The target was a DUF3303 domain-containing protein from a Thermoplasmata archaeon, possibly a single domain of the full protein. Its site was a largely hydrophobic face of β-strands, bordered by loops, charged side chains and a short acidic stretch of helix.

Target sequence: MSTMRVVIILFRLPKGSSNAEHQEFRRKFYGRDTSTWGGKYRYRLHGLLDEIPHMRFLSGAIMVKKEHLQMVEDLLQRFSAEYIWREVKPWDEDLQALSVSPE

Starting minibinder, 63 residues: MSEKLREAVERVRSEVRKRGEESGDTEEYRFQLRILEAVLANADLDEEQSLKFLSFFKRVFLD

The predicted pose of the binder on its target:
Amino acid sequence: MSTMRVVIILFRLPKGSSNAEHQEFRRKFYGRDTSTWGGKYRYRLHGLLDEIPHMRFLSGAIMVKKEHLQMVEDLLQRFSAEYIWREVKPWDEDLQALSVSPE
Amino acid sequence: MSEKLREAVERVRSEVRKRGEESGDTEEYRFQLRILEAVLANADLDEEQSLKFLSFFKRVFLD
């Protein structure tokens, strides 16, 4: 592993969050595909993860570059989410998903 | 890495494997194991943080 620093972030919304709060968080964080005109047109509403290199392990667990940690923390805090993170040494397949080469 | 942390991670890994076998195994189970592997690979950097991370993992994904 050379120079890329990465973190794994685990998170969840507070216990008792409503379905509406979960849906809004998912939209803001993950984005969603949507359609208009009865499915005639399809497009994507971008979430935070559409704007940065990332790897989704599962709902509530992602890997991002260390430089993007604060952006993720800011959004999680706005939804009062519980979260924790750790810097990790990425595997080669993670590097492919996260490769925005600085060279 | 302390013996306590290693044993705690291994107990959680065993539980994840058991649940994966019982549920018919999916990508979710595989990714959970990858997260636990990352904890083991980096445990020596900060044992307290590693234990907190593992505790959070258990609360979110196993409870």

The binder's second helix lay against target F57, L58, V88 and W91, near E93 and D94. Its third helix crossed target I8, L10, R12 and the strand from E82 to R86. All structures and binding changes described here are a model's predictions rather than observations. Each mutant was built on and compared with the best binder so far, called the reference.

The first mutant was R34W/D46Y. Binder R34 had rested on target W91 and formed salt bridges with E93 and D94, while D46 only grazed target R86. Predicted binding was much weaker, and the model could not place the binder reliably. Losing a positive charge beside the acidic pair was a plausible cause, though the tyrosine may have contributed.

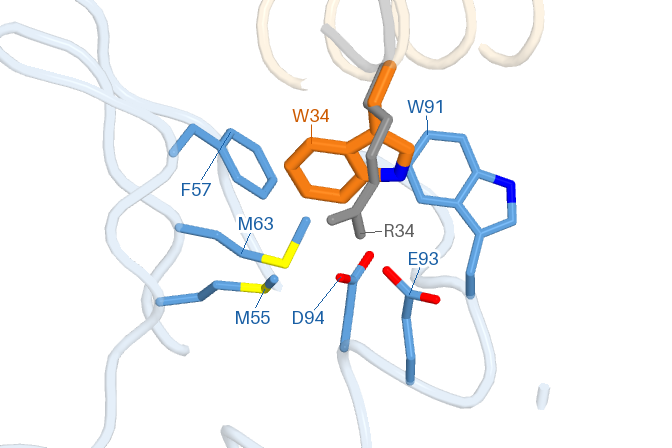
R34W, overlaid on the reference pose near target W91, E93 and D94, with the old side chain gray, the new one orange and target residues blue. In every panel, a dashed line is a polar contact in that particular model; only those that persist from model to model count as bonds in the text.

R34V/S50Q replaced the same arginine, along with a serine that hydrogen-bonded to target R86. This mutant was far less likely to bind, by the model, and had no dependable pose. Valine could not pair with the acids, and glutamine may have been too long for the serine's place.

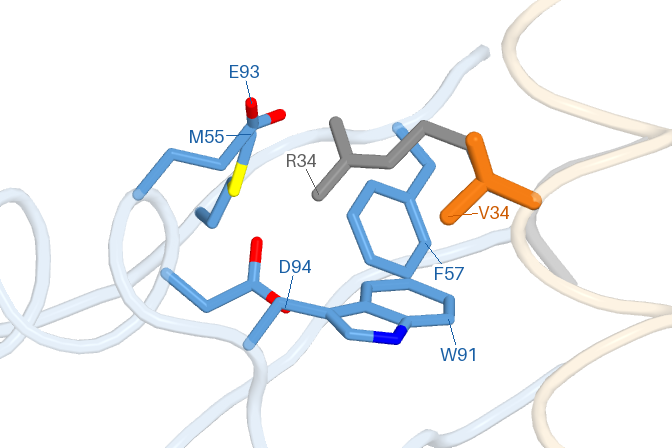
R34V, overlaid on the reference pose near target W91, E93 and D94.

In K52Y/F61L, the lysine had only skimmed target I84, whereas the phenylalanine packed against target L10 and L58. The result was far inferior by the score, with its placement uncertain. Leucine may have covered that hydrophobic patch less well than a ring, but its effect could not be separated from the tyrosine's.

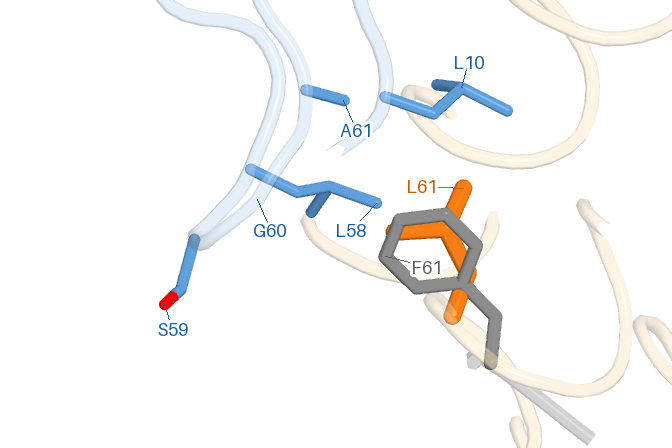
F61L near target L10, L58 and G60.

S50E/F53W changed the serine bonded to target R86 and a phenylalanine nestled among target I8, L10, I84, W85 and R86. Predicted binding fell sharply, and no convincing complex emerged. Glutamate should suit a nearby arginine in charge, so the likelier problem was size, whether the bulky indole or the glutamate's length.

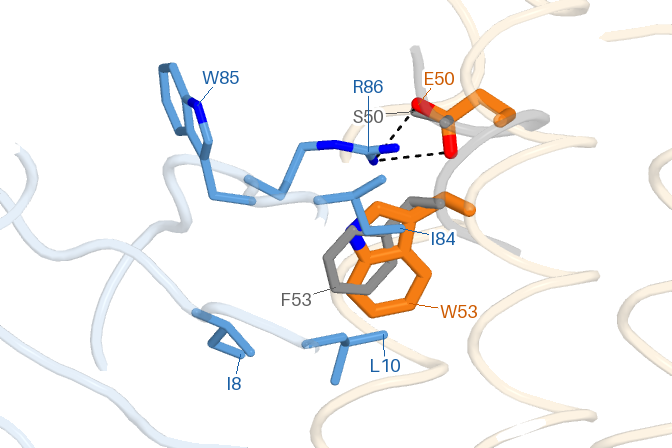
F53W and S50E near target I8, L10, I84, W85 and R86.

F31Y/F53L altered that central ring again, plus one lying on target F57 and L58. The model rated binding far less likely and settled on no firm pose. Leucine may have underfilled the space at 53, or the new hydroxyl at 31 may have been awkward to bury.

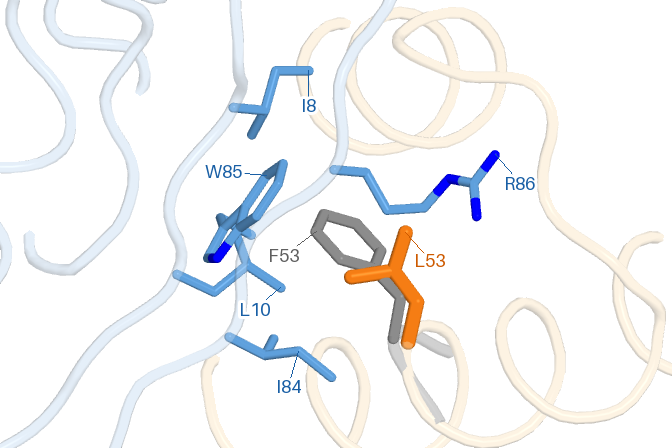
F53L, overlaid on the reference pose near target I8, L10 and I84.

L45F/F57Y changed a loop leucine that brushed target R86 and the binder's own F57, which sat on target L10. Predicted binding was essentially unchanged, so the reference stayed. Y57 kept the L10 contact, while F45 made no lasting contact with the target. The retained ring apparently did the same job, with room for a hydroxyl.

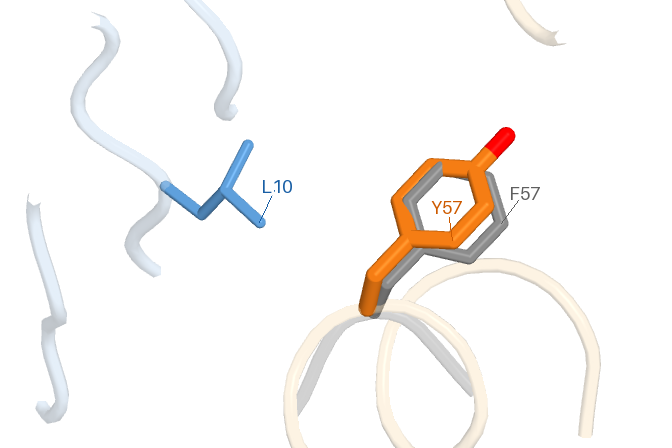
F57Y beside target L10.

S50D/V60T replaced the serine hydrogen-bonded to target R86 and a valine resting on target R12. Predicted binding was stronger, and this became the reference. D50 formed a salt bridge with R86 and T60 a hydrogen bond with R12, although binder R59 lost its bridge to target E82. Giving each arginine a short polar partner probably helped, and aspartate supplied a complementary charge with less length than the earlier glutamate.

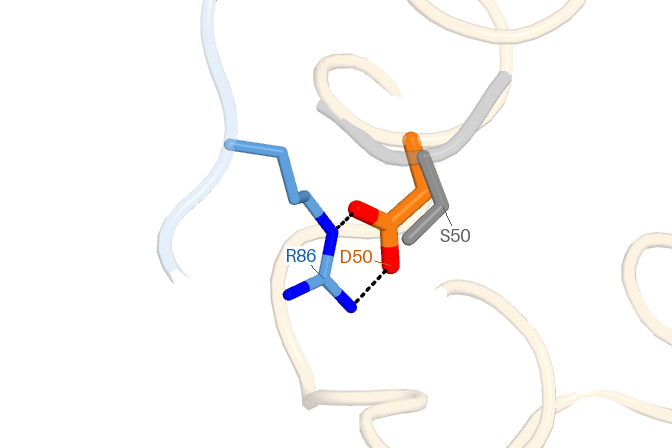
S50D beside target R86.

Q32L/A38R changed a glutamine at the fringe of target L58 and an alanine touching target V88 and W91. It was superior by the score, and both mutations were carried forward. L32 packed against L58, while R38 lay along target I8 and W91 and bridged to E93 and D94, as binder R34 gave up its bridge to D94. Arginine seemed well suited here, with an aliphatic stem for the hydrophobic surface and a charged tip for the acids, though leucine may have shared in the gain.

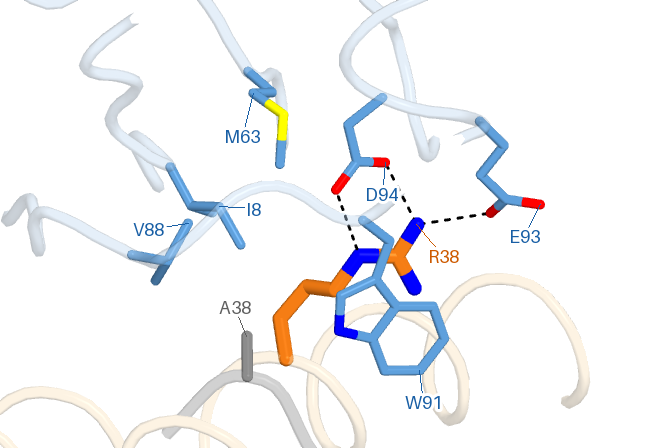
A38R among target I8, V88, W91, E93 and D94.

A41G/F53K replaced an alanine that scarcely reached target W91 and the ring seated among target I8, L10 and I84. Predicted binding was much weaker, with no trustworthy pose. Lysine would have brought a charge into a hydrophobic hollow next to target R86, and glycine could have loosened the second helix.

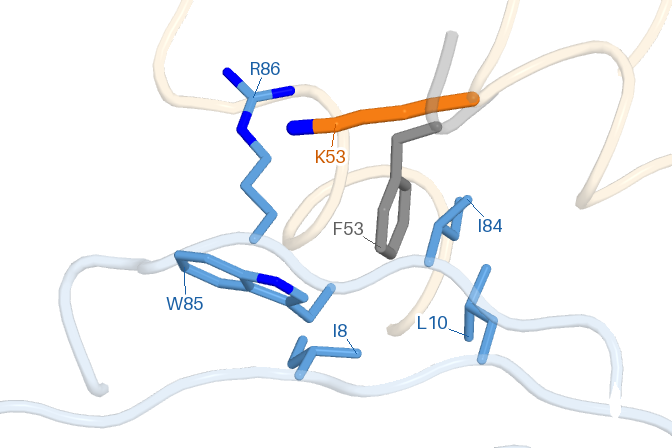
F53K near target I8, L10, I84 and R86.

In E37I/F56R, the glutamate had leaned on target W91, and the phenylalanine had spanned target L10, F11, E82, Y83 and I84. The mutant was far less likely to bind, by the model. The binder shifted, neither new residue held a steady contact, and binder F53 lost touch with target I8. Removing the broad ring at 56 probably helped unseat the third helix.

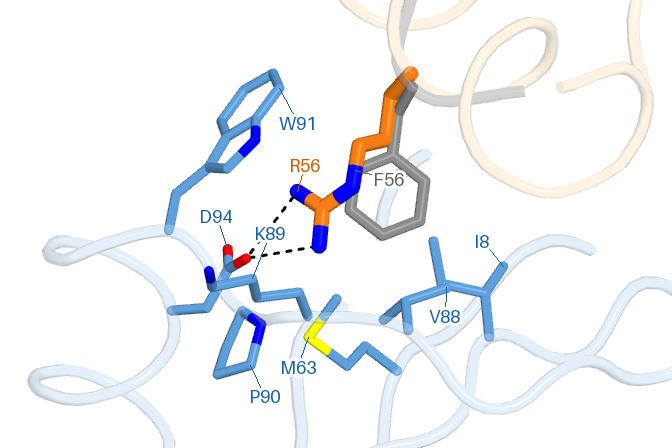
F56R, with the reference binder overlaid on the mutant's pose and target I8, V88, W91 and D94 among the residues drawn.

F57R/F61D exchanged two rings that covered target L10, with F61 also meeting target L58 and G60. It was far inferior by the score, and the model found no reliable arrangement. Two charges were presumably poor cover for this nonpolar patch.

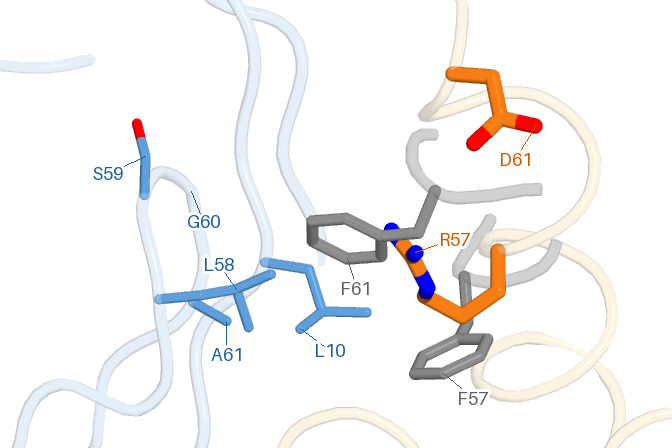
F61D and F57R, overlaid on the reference pose near target L10, L58 and G60.

D46L/F53V changed a loop aspartate, whose backbone now hydrogen-bonded to target R86, and the central phenylalanine. Predicted binding was weaker. L46 made no stable contact, and V53 touched target I84 and R86 but no longer I8, L10 or W85. Valine was probably too short to span the hollow. Binder I35 gained contacts with target L58 and A61, which may have softened the loss.

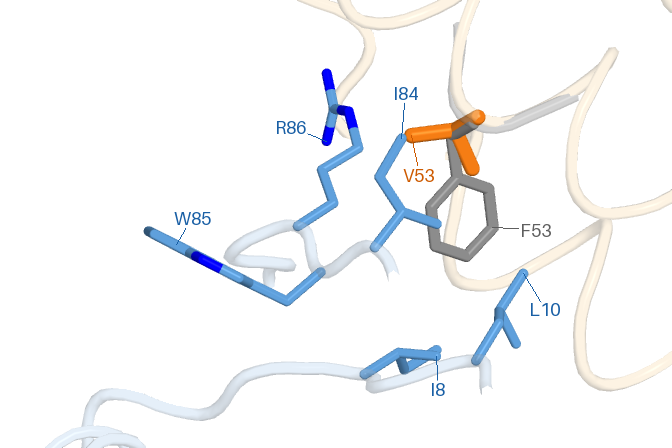
F53V near target I8, L10, I84 and R86.

R34Y/F56Y replaced an arginine that now touched target F57 and bridged to E93, and the ring lying between target L10 and I84. The model made binding far less likely. Y34 packed on target F57 and W91 and hydrogen-bonded to D94, while Y56 bonded to the target backbone at L10 and E82 but lost F11. Neither binder 34 nor R38 bridged to E93 any longer. The new hydrogen bonds apparently could not repay the lost charge pairing or the cost of burying a hydroxyl.

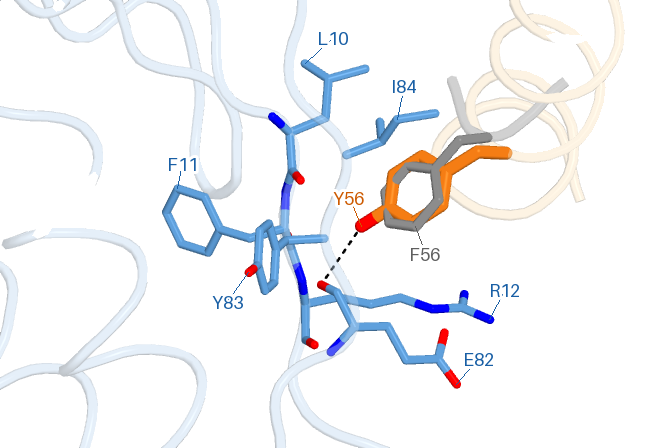
F56Y near target L10, F11, E82, Y83 and I84.

F53Y/F56L altered both rings that lay against target L10 and I84. Predicted binding dropped steeply. Y53 lost target I8 and W85, and L56 lost F11 while picking up R12. Even these conservative changes seemed to spoil a close fit, although either could have been responsible.

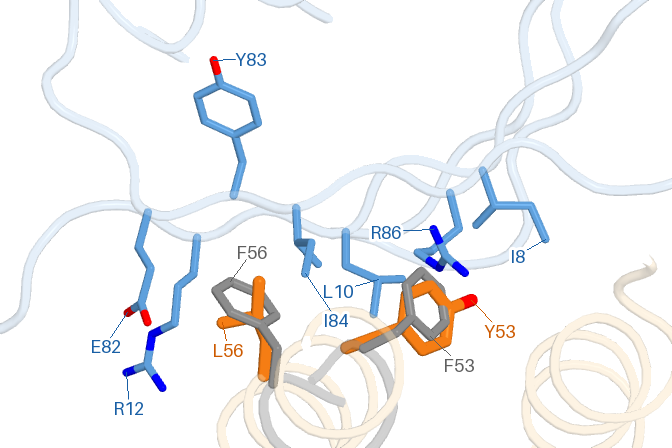
F56L and F53Y near target I8, L10, R12, I84 and R86.

N42L/F53H changed the central ring and a loop asparagine that touched target V88 and K89 and hydrogen-bonded to the K89 backbone. This was far inferior by the score. L42 kept V88 but traded the K89 bond for one from its own backbone to target R86, and H53 reached only I84 and R86. The smaller, more polar ring was probably a poor match for target I8 and L10.

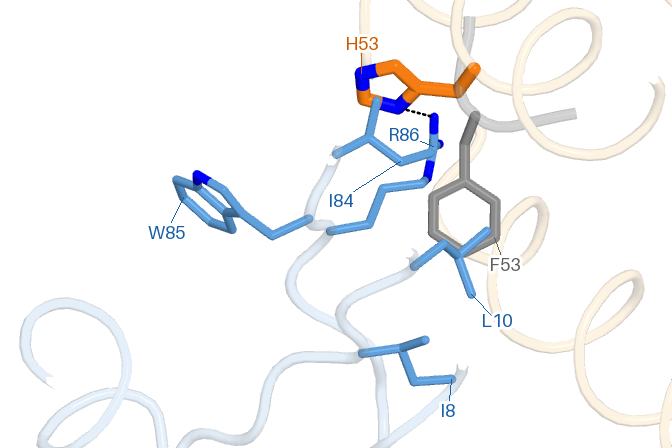
F53H near target I8, L10, I84 and R86.

D46P/T60V replaced the aspartate whose backbone bonded to target R86 and the threonine that now packed against target R12. Predicted binding was about the same, and neither mutation was kept. P46 had no steady partner, and V60 packed on R12 as threonine had. This suggested that both positions were tolerant, and that the earlier gain from S50D/V60T owed more to the aspartate.

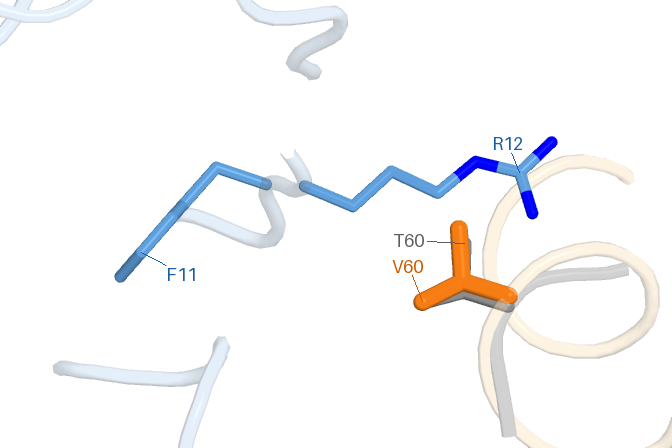
T60V near target F11 and R12.

E7A/F31G changed a first-helix glutamate with no consistent target contact and a phenylalanine resting on target F57. The mutant was more likely to bind, by the model, and became the reference. A7 stayed off the interface, G31 only grazed target F57 and L58, and binder Q49 stopped packing on target R86. The contacts did not explain the gain. Less crowding at 31 or a steadier first helix were both possible.

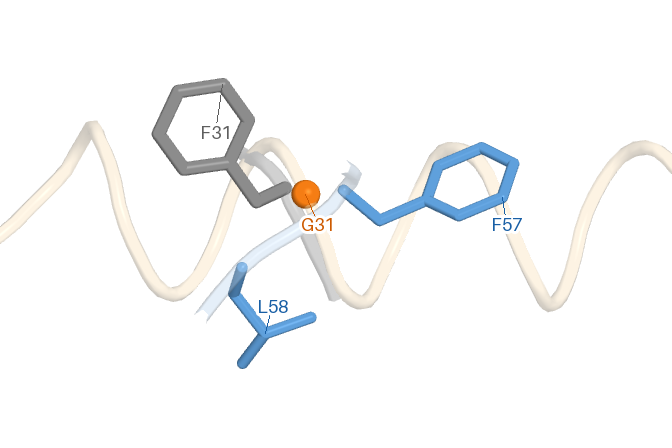
F31G near target F57 and L58.

G31A/R38Y replaced that glycine and the arginine that lay on target I8, F57 and W91 and bridged to E93 and D94. The score called it a draw, leaving the reference in place. A31 packed on target F57 and L58. Y38 kept the arginine's packing partners, added target M63, V88 and P90, and hydrogen-bonded to D94 and the W91 backbone, while binder R34 regained its bridge to D94. Broader packing may have offset the lost charge.

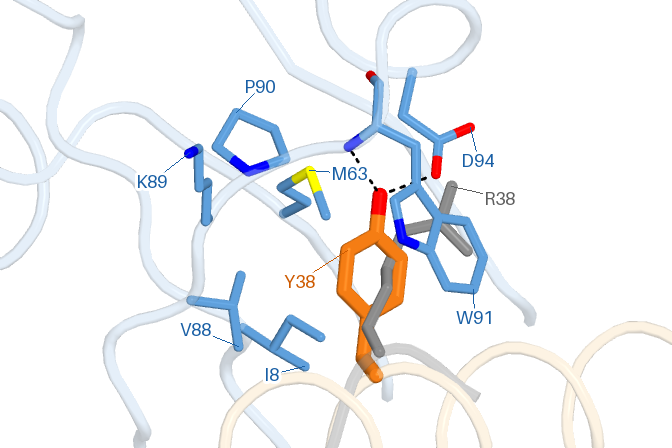
R38Y among target I8, M63, V88, P90, W91 and D94.

F56Y/F61E changed the ring spanning target L10, F11 and E82 to I84, and the ring covering target L10, L58 and G60. Predicted binding was much weaker. Y56 hydrogen-bonded to the target Y83 backbone but lost F11 and E82, while E61 left the hydrophobic patch and only brushed target R12 and K15. Uncovering that patch was probably costly, and tyrosine at 56 had again accompanied a large loss.

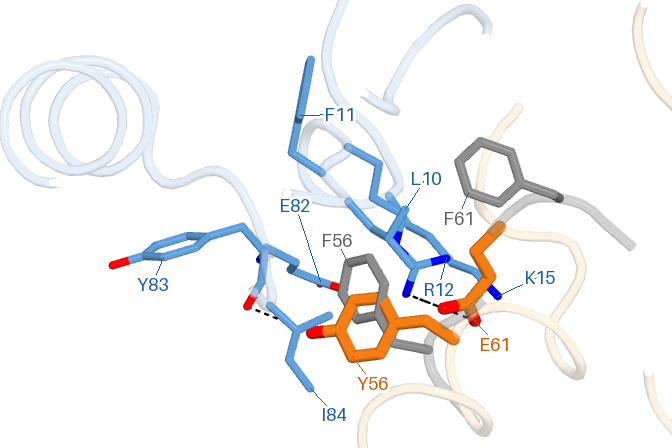
F56Y and F61E near target L10, F11, R12, K15 and I84.

The best design overall carried E7A/F31G/Q32L/A38R/S50D/V60T. It was far superior to the start by the score, and its interface was modelled with confidence.

Final sequence: MSEKLRAAVERVRSEVRKRGEESGDTEEYRGLLRILERVLANADLDEEQDLKFLSFFKRTFLD

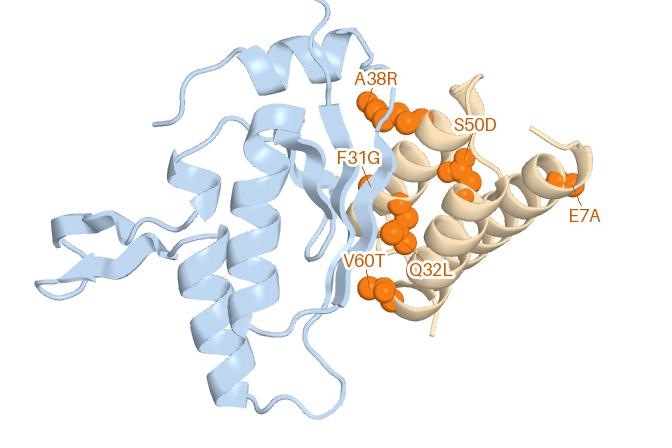
The whole final complex, with the target pale blue, the binder pale orange and the side chains that differ from the start as orange spheres.

The predictions favored a hydrophobic core of binder F53, F56 and F61, with an aromatic ring at 57, laid over target I8, L10, L58 and I84. Every mutant that replaced F53, F56 or F61 was predicted to bind more weakly, even with tyrosine or leucine, whereas 57 accepted tyrosine. Because all mutations came in pairs, these single-position preferences remained inferences.

Around that core, the model favored a short acid at binder 50 for target R86, and arginine at 34 near target E93 and D94. Position 38 did well with a large side chain able to lie on target W91 and reach D94, either arginine or tyrosine. Leucine at 32 suited target L58, while 31 could be glycine or alanine and 60 threonine or valine. The changes to avoid, by these predictions, were charges or polar groups in place of the core phenylalanines, a larger or smaller side chain at 53, and giving up R34 for a neutral residue.